The target is a DUF3837 domain-containing protein from Eubacteriales. Its site is a largely helical surface where nonpolar side chains lie among charged and polar ones.

Target sequence: MSKELTTEQKLMQATQYGLLIYAGQRKIHDEDERLKLEKIANEIGEYWGLEEPVAGYPELFEEITLQGLCRYASEMQYTHGETERERIKEVLDLAYEMKKHWSE

Starting minibinder, 64 residues: MSKISKAFSLFLDIIFDVVYNGTEITEEEAEELIDKLREESKSKYFFDDEFDDILYYFLLKFFK

The two are predicted to dock like this:
Amino acid sequence: MSKELTTEQKLMQATQYGLLIYAGQRKIHDEDERLKLEKIANEIGEYWGLEEPVAGYPELFEEITLQGLCRYASEMQYTHGETERERIKEVLDLAYEMKKHWSE
Amino acid sequence: MSKISKAFSLFLDIIFDVVYNGTEITEEEAEELIDKLREESKSKYFFDDEFDDILYYFLLKFFK
């Protein structure tokens, strides 16, 4: 259990929360797609040393989640370069679909 | 009630165009977009300077 999170860790924790909320909102029928969302949330937690999502940025959680996904994609590019290019595109695709879902 | 600011929505549309359509933007265009995001983002309280650097990196470096 973390004592005090940095601002960056708070963003990424909120991003984990938003991914789980999005998965629930969409009731994703395809098990592979659902597992993909959960895997990304878990990877974020491992990369930033987070244990579980923190509830409660309801008025901002949609945009915050999208910002966090962009941060995660940037970190993967910076850390791993070209070998993560396909994964980075998957994360950006997800962010775009979530934007569309939350904008409608 | 808007869930996502118009500036951030535009930013994601541009990122998608750059990544998938090969659209190029100049450093000046990137700066203007980031300034607009900074002014209009609903979540600007979470991070200012580091977020700008990340967006700059995305717009100009990732796509090369």

All structures and binding effects here were computed, so they are plausible estimates rather than measurements. Each step was applied to the baseline, the best design up to that point. Substituted residues belong to the binder, and the partners they touch belong to the target.

Step 1 was p.Asp13Glu/p.Phe46Trp. Asp13, in the first helix, hydrogen-bonded to Tyr96 and formed a salt bridge with Lys99, while loop residue Phe46 rested on Ile64. The variant kept about the same predicted affinity and was set aside. The binder shifted, with Trp46 also reaching Lys10, Leu11 and Ala14, and Glu13 only grazing its partners. Gains and losses may have cancelled.

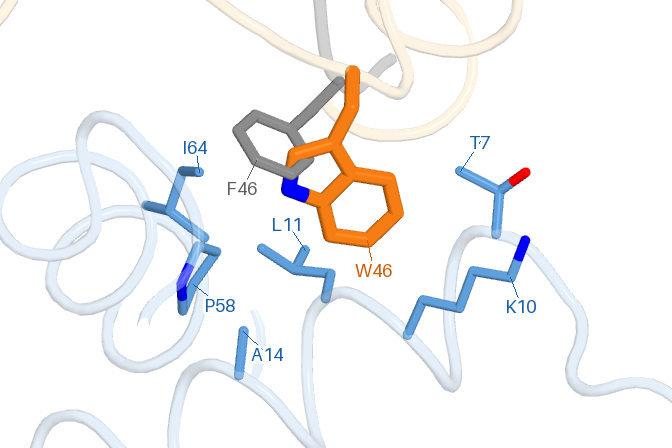
The p.Phe46Trp site near target Lys10, Leu11, Ala14 and Ile64, with the old binder overlaid on the new pose (old side chain gray, new orange, target blue). Dashes in these pictures mark polar contacts in a single prediction; the text goes by what most predictions agree on, which may be fewer bonds.

Step 2 was p.Ile15Arg/p.Phe58Val. Ile15 lay against Leu92, and Phe58, in the third helix, covered Cys70, Ala73 and Ser74. When both were replaced, predicted binding fell sharply, and the model found no reliable pose. A charge beside leucine or the loss of a broad ring could each have been responsible.

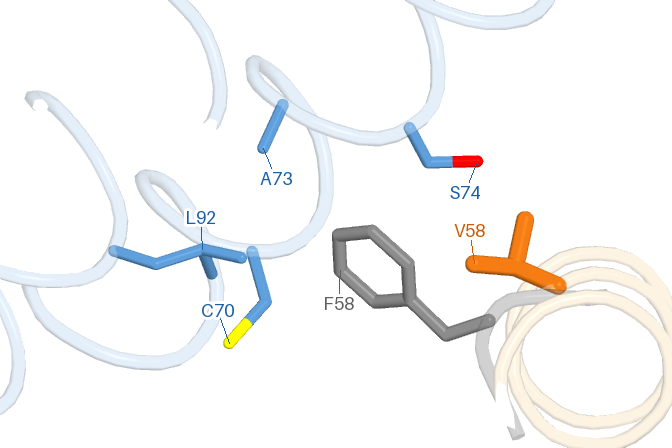
The p.Phe58Val variant overlaid on the earlier pose, with target Cys70, Ala73, Ser74 and Leu92.

Step 3 was p.Phe16His/p.Phe46Lys. The two phenylalanines touched Tyr96 and Ile64, respectively. The pair was notable for scarcely moving predicted binding, and the baseline stood. His16 still met Tyr96, whereas Lys46 found no stable partner. Apparently a smaller ring could serve at 16, and the contact at 46 was dispensable here.

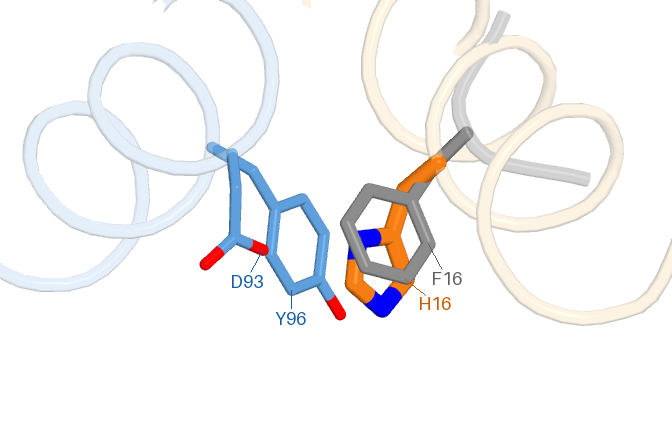
The p.Phe16His site with target Asp93 and Tyr96.

Step 4 was p.Lys3Tyr/p.Tyr57Gln. Lys3, in the N-terminal loop, lay against Glu62 and Trp102, and Tyr57, in the third helix, against Gln77. The model suggested lower affinity than before and could not place the variant confidently. Losing either the positive charge near Glu62 or the ring at 57 might have mattered.

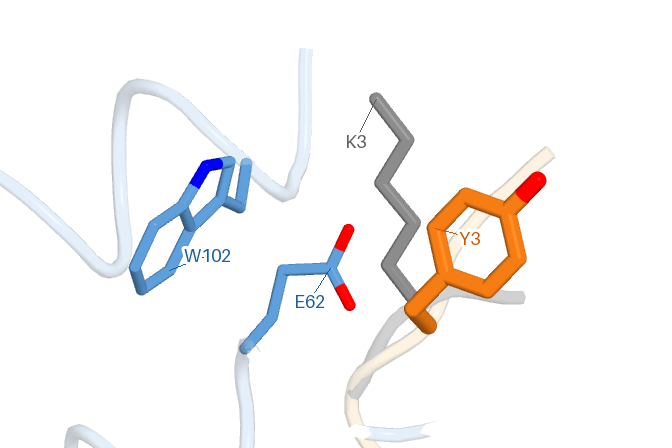
The p.Lys3Tyr site with target Glu62 and Trp102.

Step 5 was p.Phe62Ile. Phe62, in the C-terminal loop, touched Gln77 and Ile88. The variant gained predicted affinity and became the baseline. Ile62 itself only brushed Ile88 and Leu92, but the binder's Phe63 now settled on Ile88 and Lys89. The smaller side chain probably made room for its neighbour.

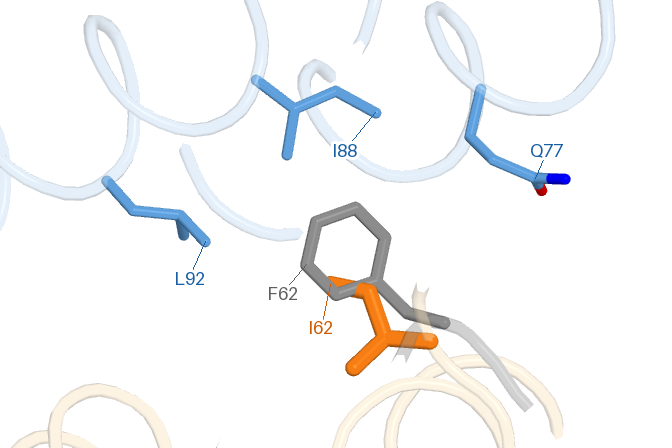
The p.Phe62Ile site with target Gln77, Ile88 and Leu92.

Step 6 was p.Ser41Asn/p.Ile54Phe. Loop residue Ser41 hydrogen-bonded to Glu63, and Ile54, in the third helix, sat on Arg71 and Ser74. With these substitutions, predicted binding went down. Phe54 added Cys70 to its partners, but Asn41 lost the hydrogen bond, and the binder's Tyr20 no longer packed against Asp93. The extra bulk may have disturbed the fit, or failed to repay the lost bond.

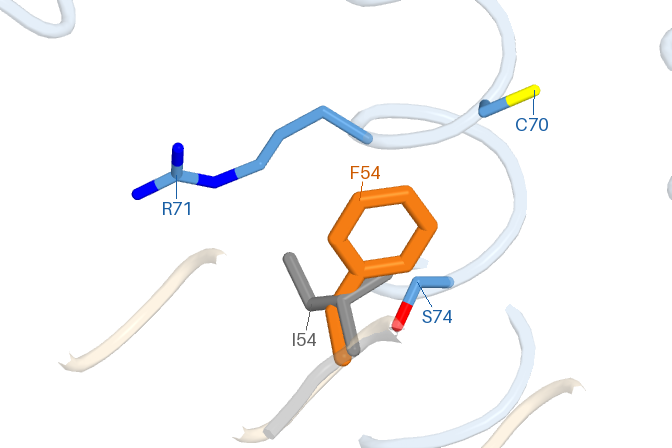
The p.Ile54Phe site with target Cys70, Arg71 and Ser74.

Step 7 was p.Lys42Glu/p.Phe58Ala. Loop residue Lys42 touched Leu60 and bonded to Glu63 through its backbone, while Phe58 spanned Cys70, Ala73, Ser74 and Leu92. This pair was of interest because it severely impaired predicted binding. No dependable pose emerged. As in step 2, shrinking residue 58 may have left a cavity, although a new acid near Glu63 could also have been repelled.

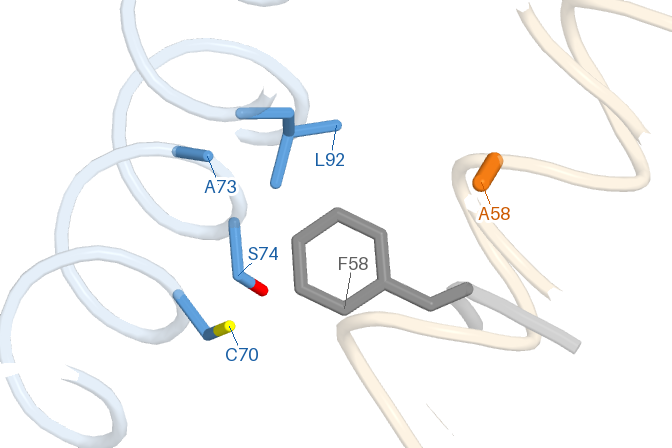
The p.Phe58Ala site with target Cys70, Ala73, Ser74 and Leu92.

Step 8 was p.Tyr45His. Loop residue Tyr45 leaned on the target's Tyr57. The model left affinity roughly where it was, and the baseline was retained. His45 made only a glancing contact with Thr7, suggesting that the original ring contact contributed little.

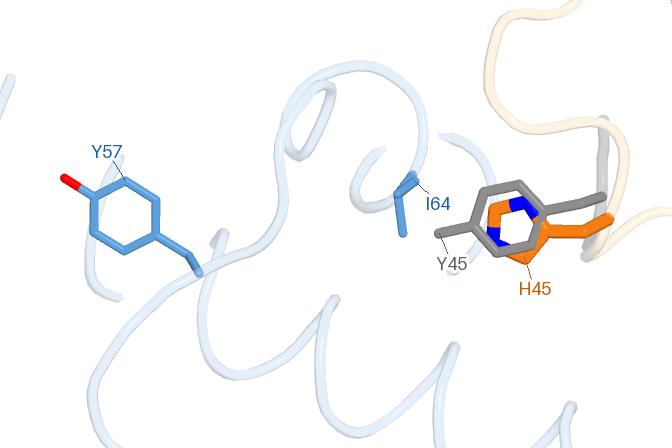
The p.Tyr45His site with target Tyr57 and Ile64.

Step 9 was p.Phe47Leu. Phe47, in the same loop, lay against Gln67. The variant lost predicted affinity. Leu47 held no lasting contact with the target, although the binder's Tyr45 picked up Ile64. A flat ring may have suited the glutamine, or supported the loop, better than a branched side chain.

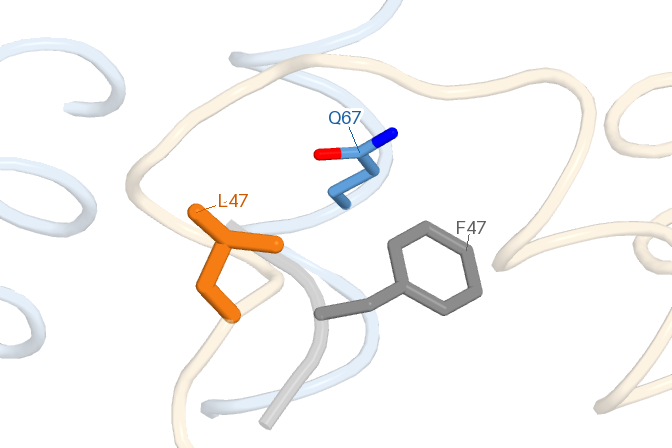
The p.Phe47Leu site with target Gln67.

Step 10 was p.Phe8Gly/p.Ser41Asp. Phe8, in the first helix, covered Glu63, Leu66 and Gln67, and Ser41 hydrogen-bonded to Glu63. Once these were applied, predicted binding dropped steeply, and the pose became uncertain. Glycine removed the packing surface and tends to loosen helices, while aspartate brought like charge toward Glu63. Either could explain the result.

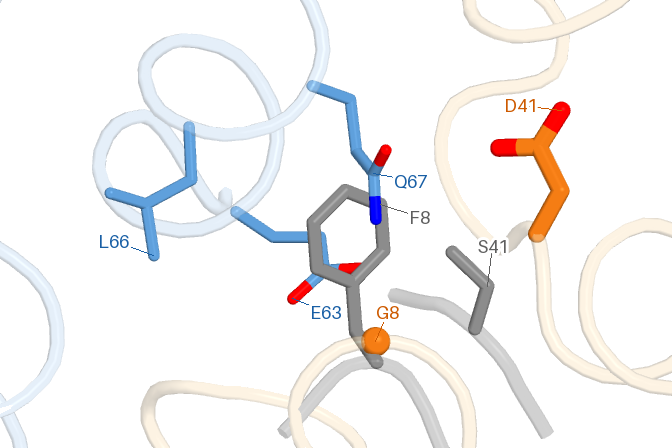
The p.Phe8Gly/p.Ser41Asp sites with target Glu63, Leu66 and Gln67.

Step 11 was p.Leu12Glu. Leu12, one helical turn beyond Phe8, packed against Leu66 and Lys99. The substitution was instructive because it greatly weakened predicted binding by itself. The model offered no trustworthy pose. Burying a carboxylate beside Leu66 probably cost more than any attraction to Lys99 could return.

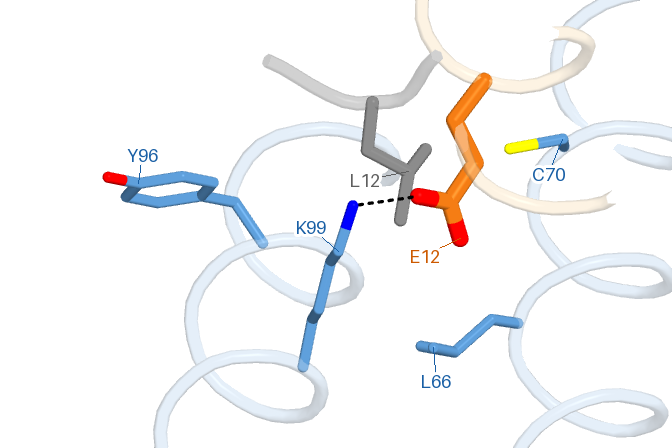
The p.Leu12Glu site with target Leu66, Cys70, Tyr96 and Lys99.

Step 12 was p.Ile4Gln/p.Phe8Leu. Ile4, in the N-terminal loop, touched Glu62, Glu63 and Leu66, while Phe8 touched Glu63, Leu66 and Gln67. The model put affinity below the baseline's. Gln4 kept Leu66 and formed hydrogen bonds to Ser103 and the Lys99 backbone, while Leu8 no longer reached Gln67. The new bonds apparently did not compensate for reduced nonpolar packing at one or both positions.

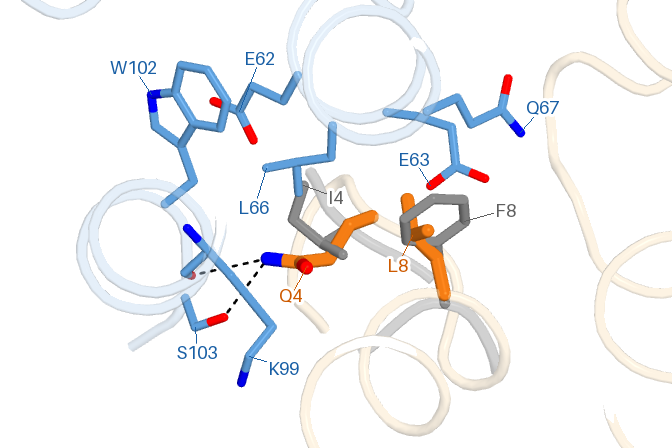
The p.Ile4Gln/p.Phe8Leu sites with target Glu63, Leu66, Gln67, Lys99 and Ser103.

Step 13 was p.Phe16Trp/p.Val19Met. In the first helix, Phe16 rested on Tyr96 and Val19 on Lys89. The variant gained predicted affinity, and both substitutions joined the baseline. Trp16 stayed on Tyr96, Met19 reached Leu92 as well as Lys89, and the binder's Leu12 picked up Ala95. Methionine's longer nonpolar chain was a plausible contributor, but it was never tested alone.

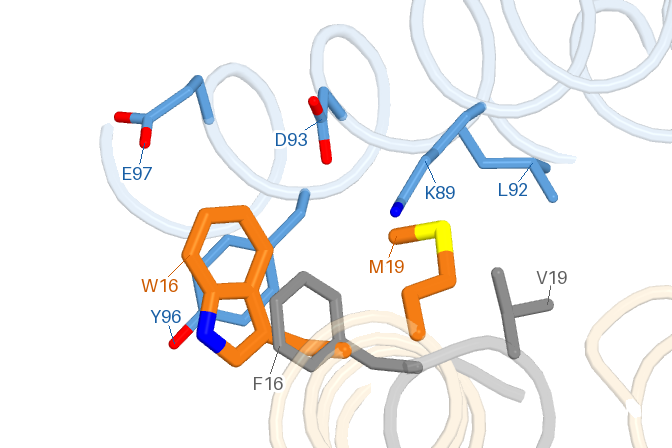
The p.Phe16Trp/p.Val19Met sites with target Lys89, Leu92 and Tyr96.

Step 14 was p.Asp48Leu/p.Tyr57Ser. Loop residue Asp48 formed a salt bridge with Arg71, and Tyr57 both packed against and hydrogen-bonded to Gln77. With this pair, predicted binding went far down. Leu48 touched Gln67 instead, and Ser57 had no consistent partner. Two polar links had gone together, so their shares of the loss were unclear, though step 4 had also removed this tyrosine.

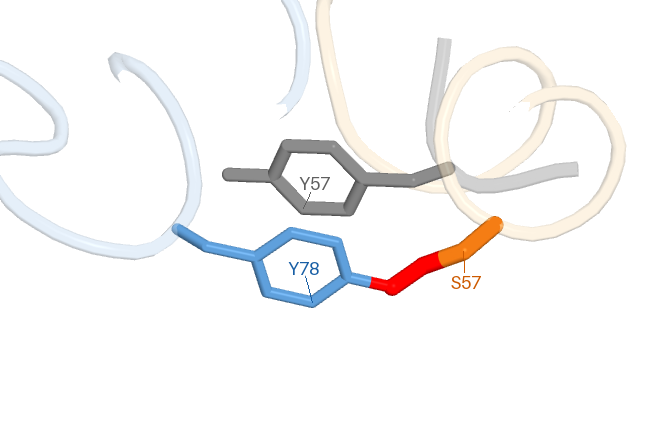
The p.Tyr57Ser site with target Tyr78, the old binder overlaid on the new pose.

Step 15 was p.Ile4Ser. In this baseline, Ile4 nestled against Leu66, Lys99 and Trp102. The substitution merited attention because it impaired predicted binding. Ser4 merely skimmed Glu62, and the binder's Lys3 lost that partner, although the first helix gained contacts with Cys70. Together with step 12, this suggested that position 4 needed a nonpolar side chain.

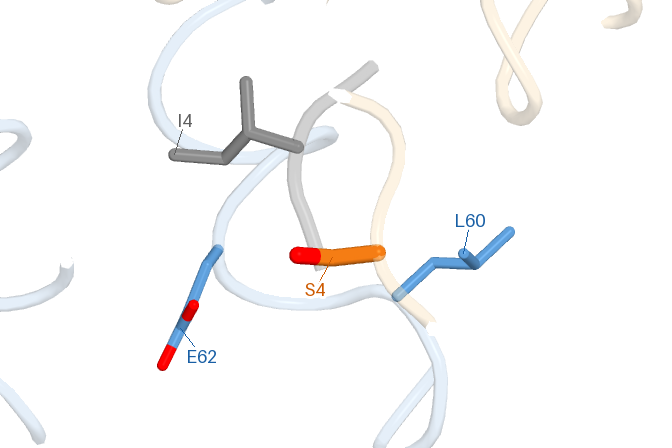
The p.Ile4Ser site with target Leu60 and Glu62, the old binder overlaid on the new pose.

Step 16 was p.Trp16His/p.Phe47Tyr. Trp16 lay on Tyr96, and Phe47 by now only grazed Gln67. The model suggested higher affinity than before, and both substitutions were kept. The new residues made much the same contacts as the old. Elsewhere the binder's Phe8 gained Cys70 and its Phe46 gained Thr7 and Lys10, while its Ser41 lost its hydrogen bonds. The contacts did not clearly explain the gain or single out either substitution.

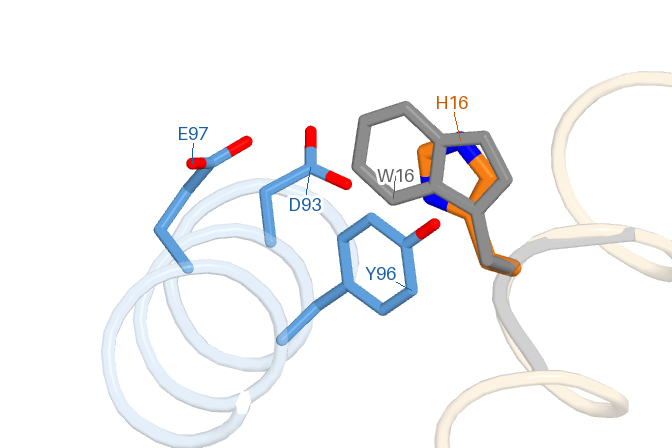
The p.Trp16His site with target Asp93, Tyr96 and Glu97.

That variant was the best overall, differing from the start by p.Phe16His/p.Val19Met/p.Phe47Tyr/p.Phe62Ile. Its predicted binding was far better than the starting design's, and its interface was modelled with confidence.

Final sequence: MSKISKAFSLFLDIIHDVMYNGTEITEEEAEELIDKLREESKSKYFYDDEFDDILYYFLLKIFK

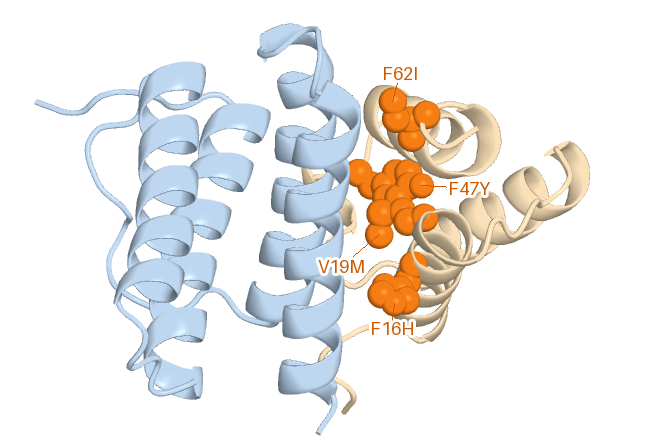
The whole final complex, with the target pale blue, the binder pale orange and side chains that differ from the start as orange spheres.

For this target, the predictions favored nonpolar coverage of the surface running from Leu66 and Cys70 to Leu92 and Trp102. The clearest cases on the binder were isoleucine at 4 and leucine at 12, each replaced alone. Paired substitutions also supported phenylalanine at 8 and 58, and a longer nonpolar side chain at 19. A ring at 47 was preferred to leucine, and isoleucine at 62 to phenylalanine, apparently letting Phe63 reach the target. All three rings tried at 16 met the target's Tyr96, and positions 45 and 46 seemed tolerant.

Among polar contacts, the predictions favored keeping the binder's Asp48 opposite the target's Arg71 and its Tyr57 against the target's Gln77, though neither was tested alone. They disfavored charge at binder position 12 and polar side chains at 4. With less certainty, they also disfavored arginine at 15, smaller residues at 8 or 58, and added acids facing the target's Glu63.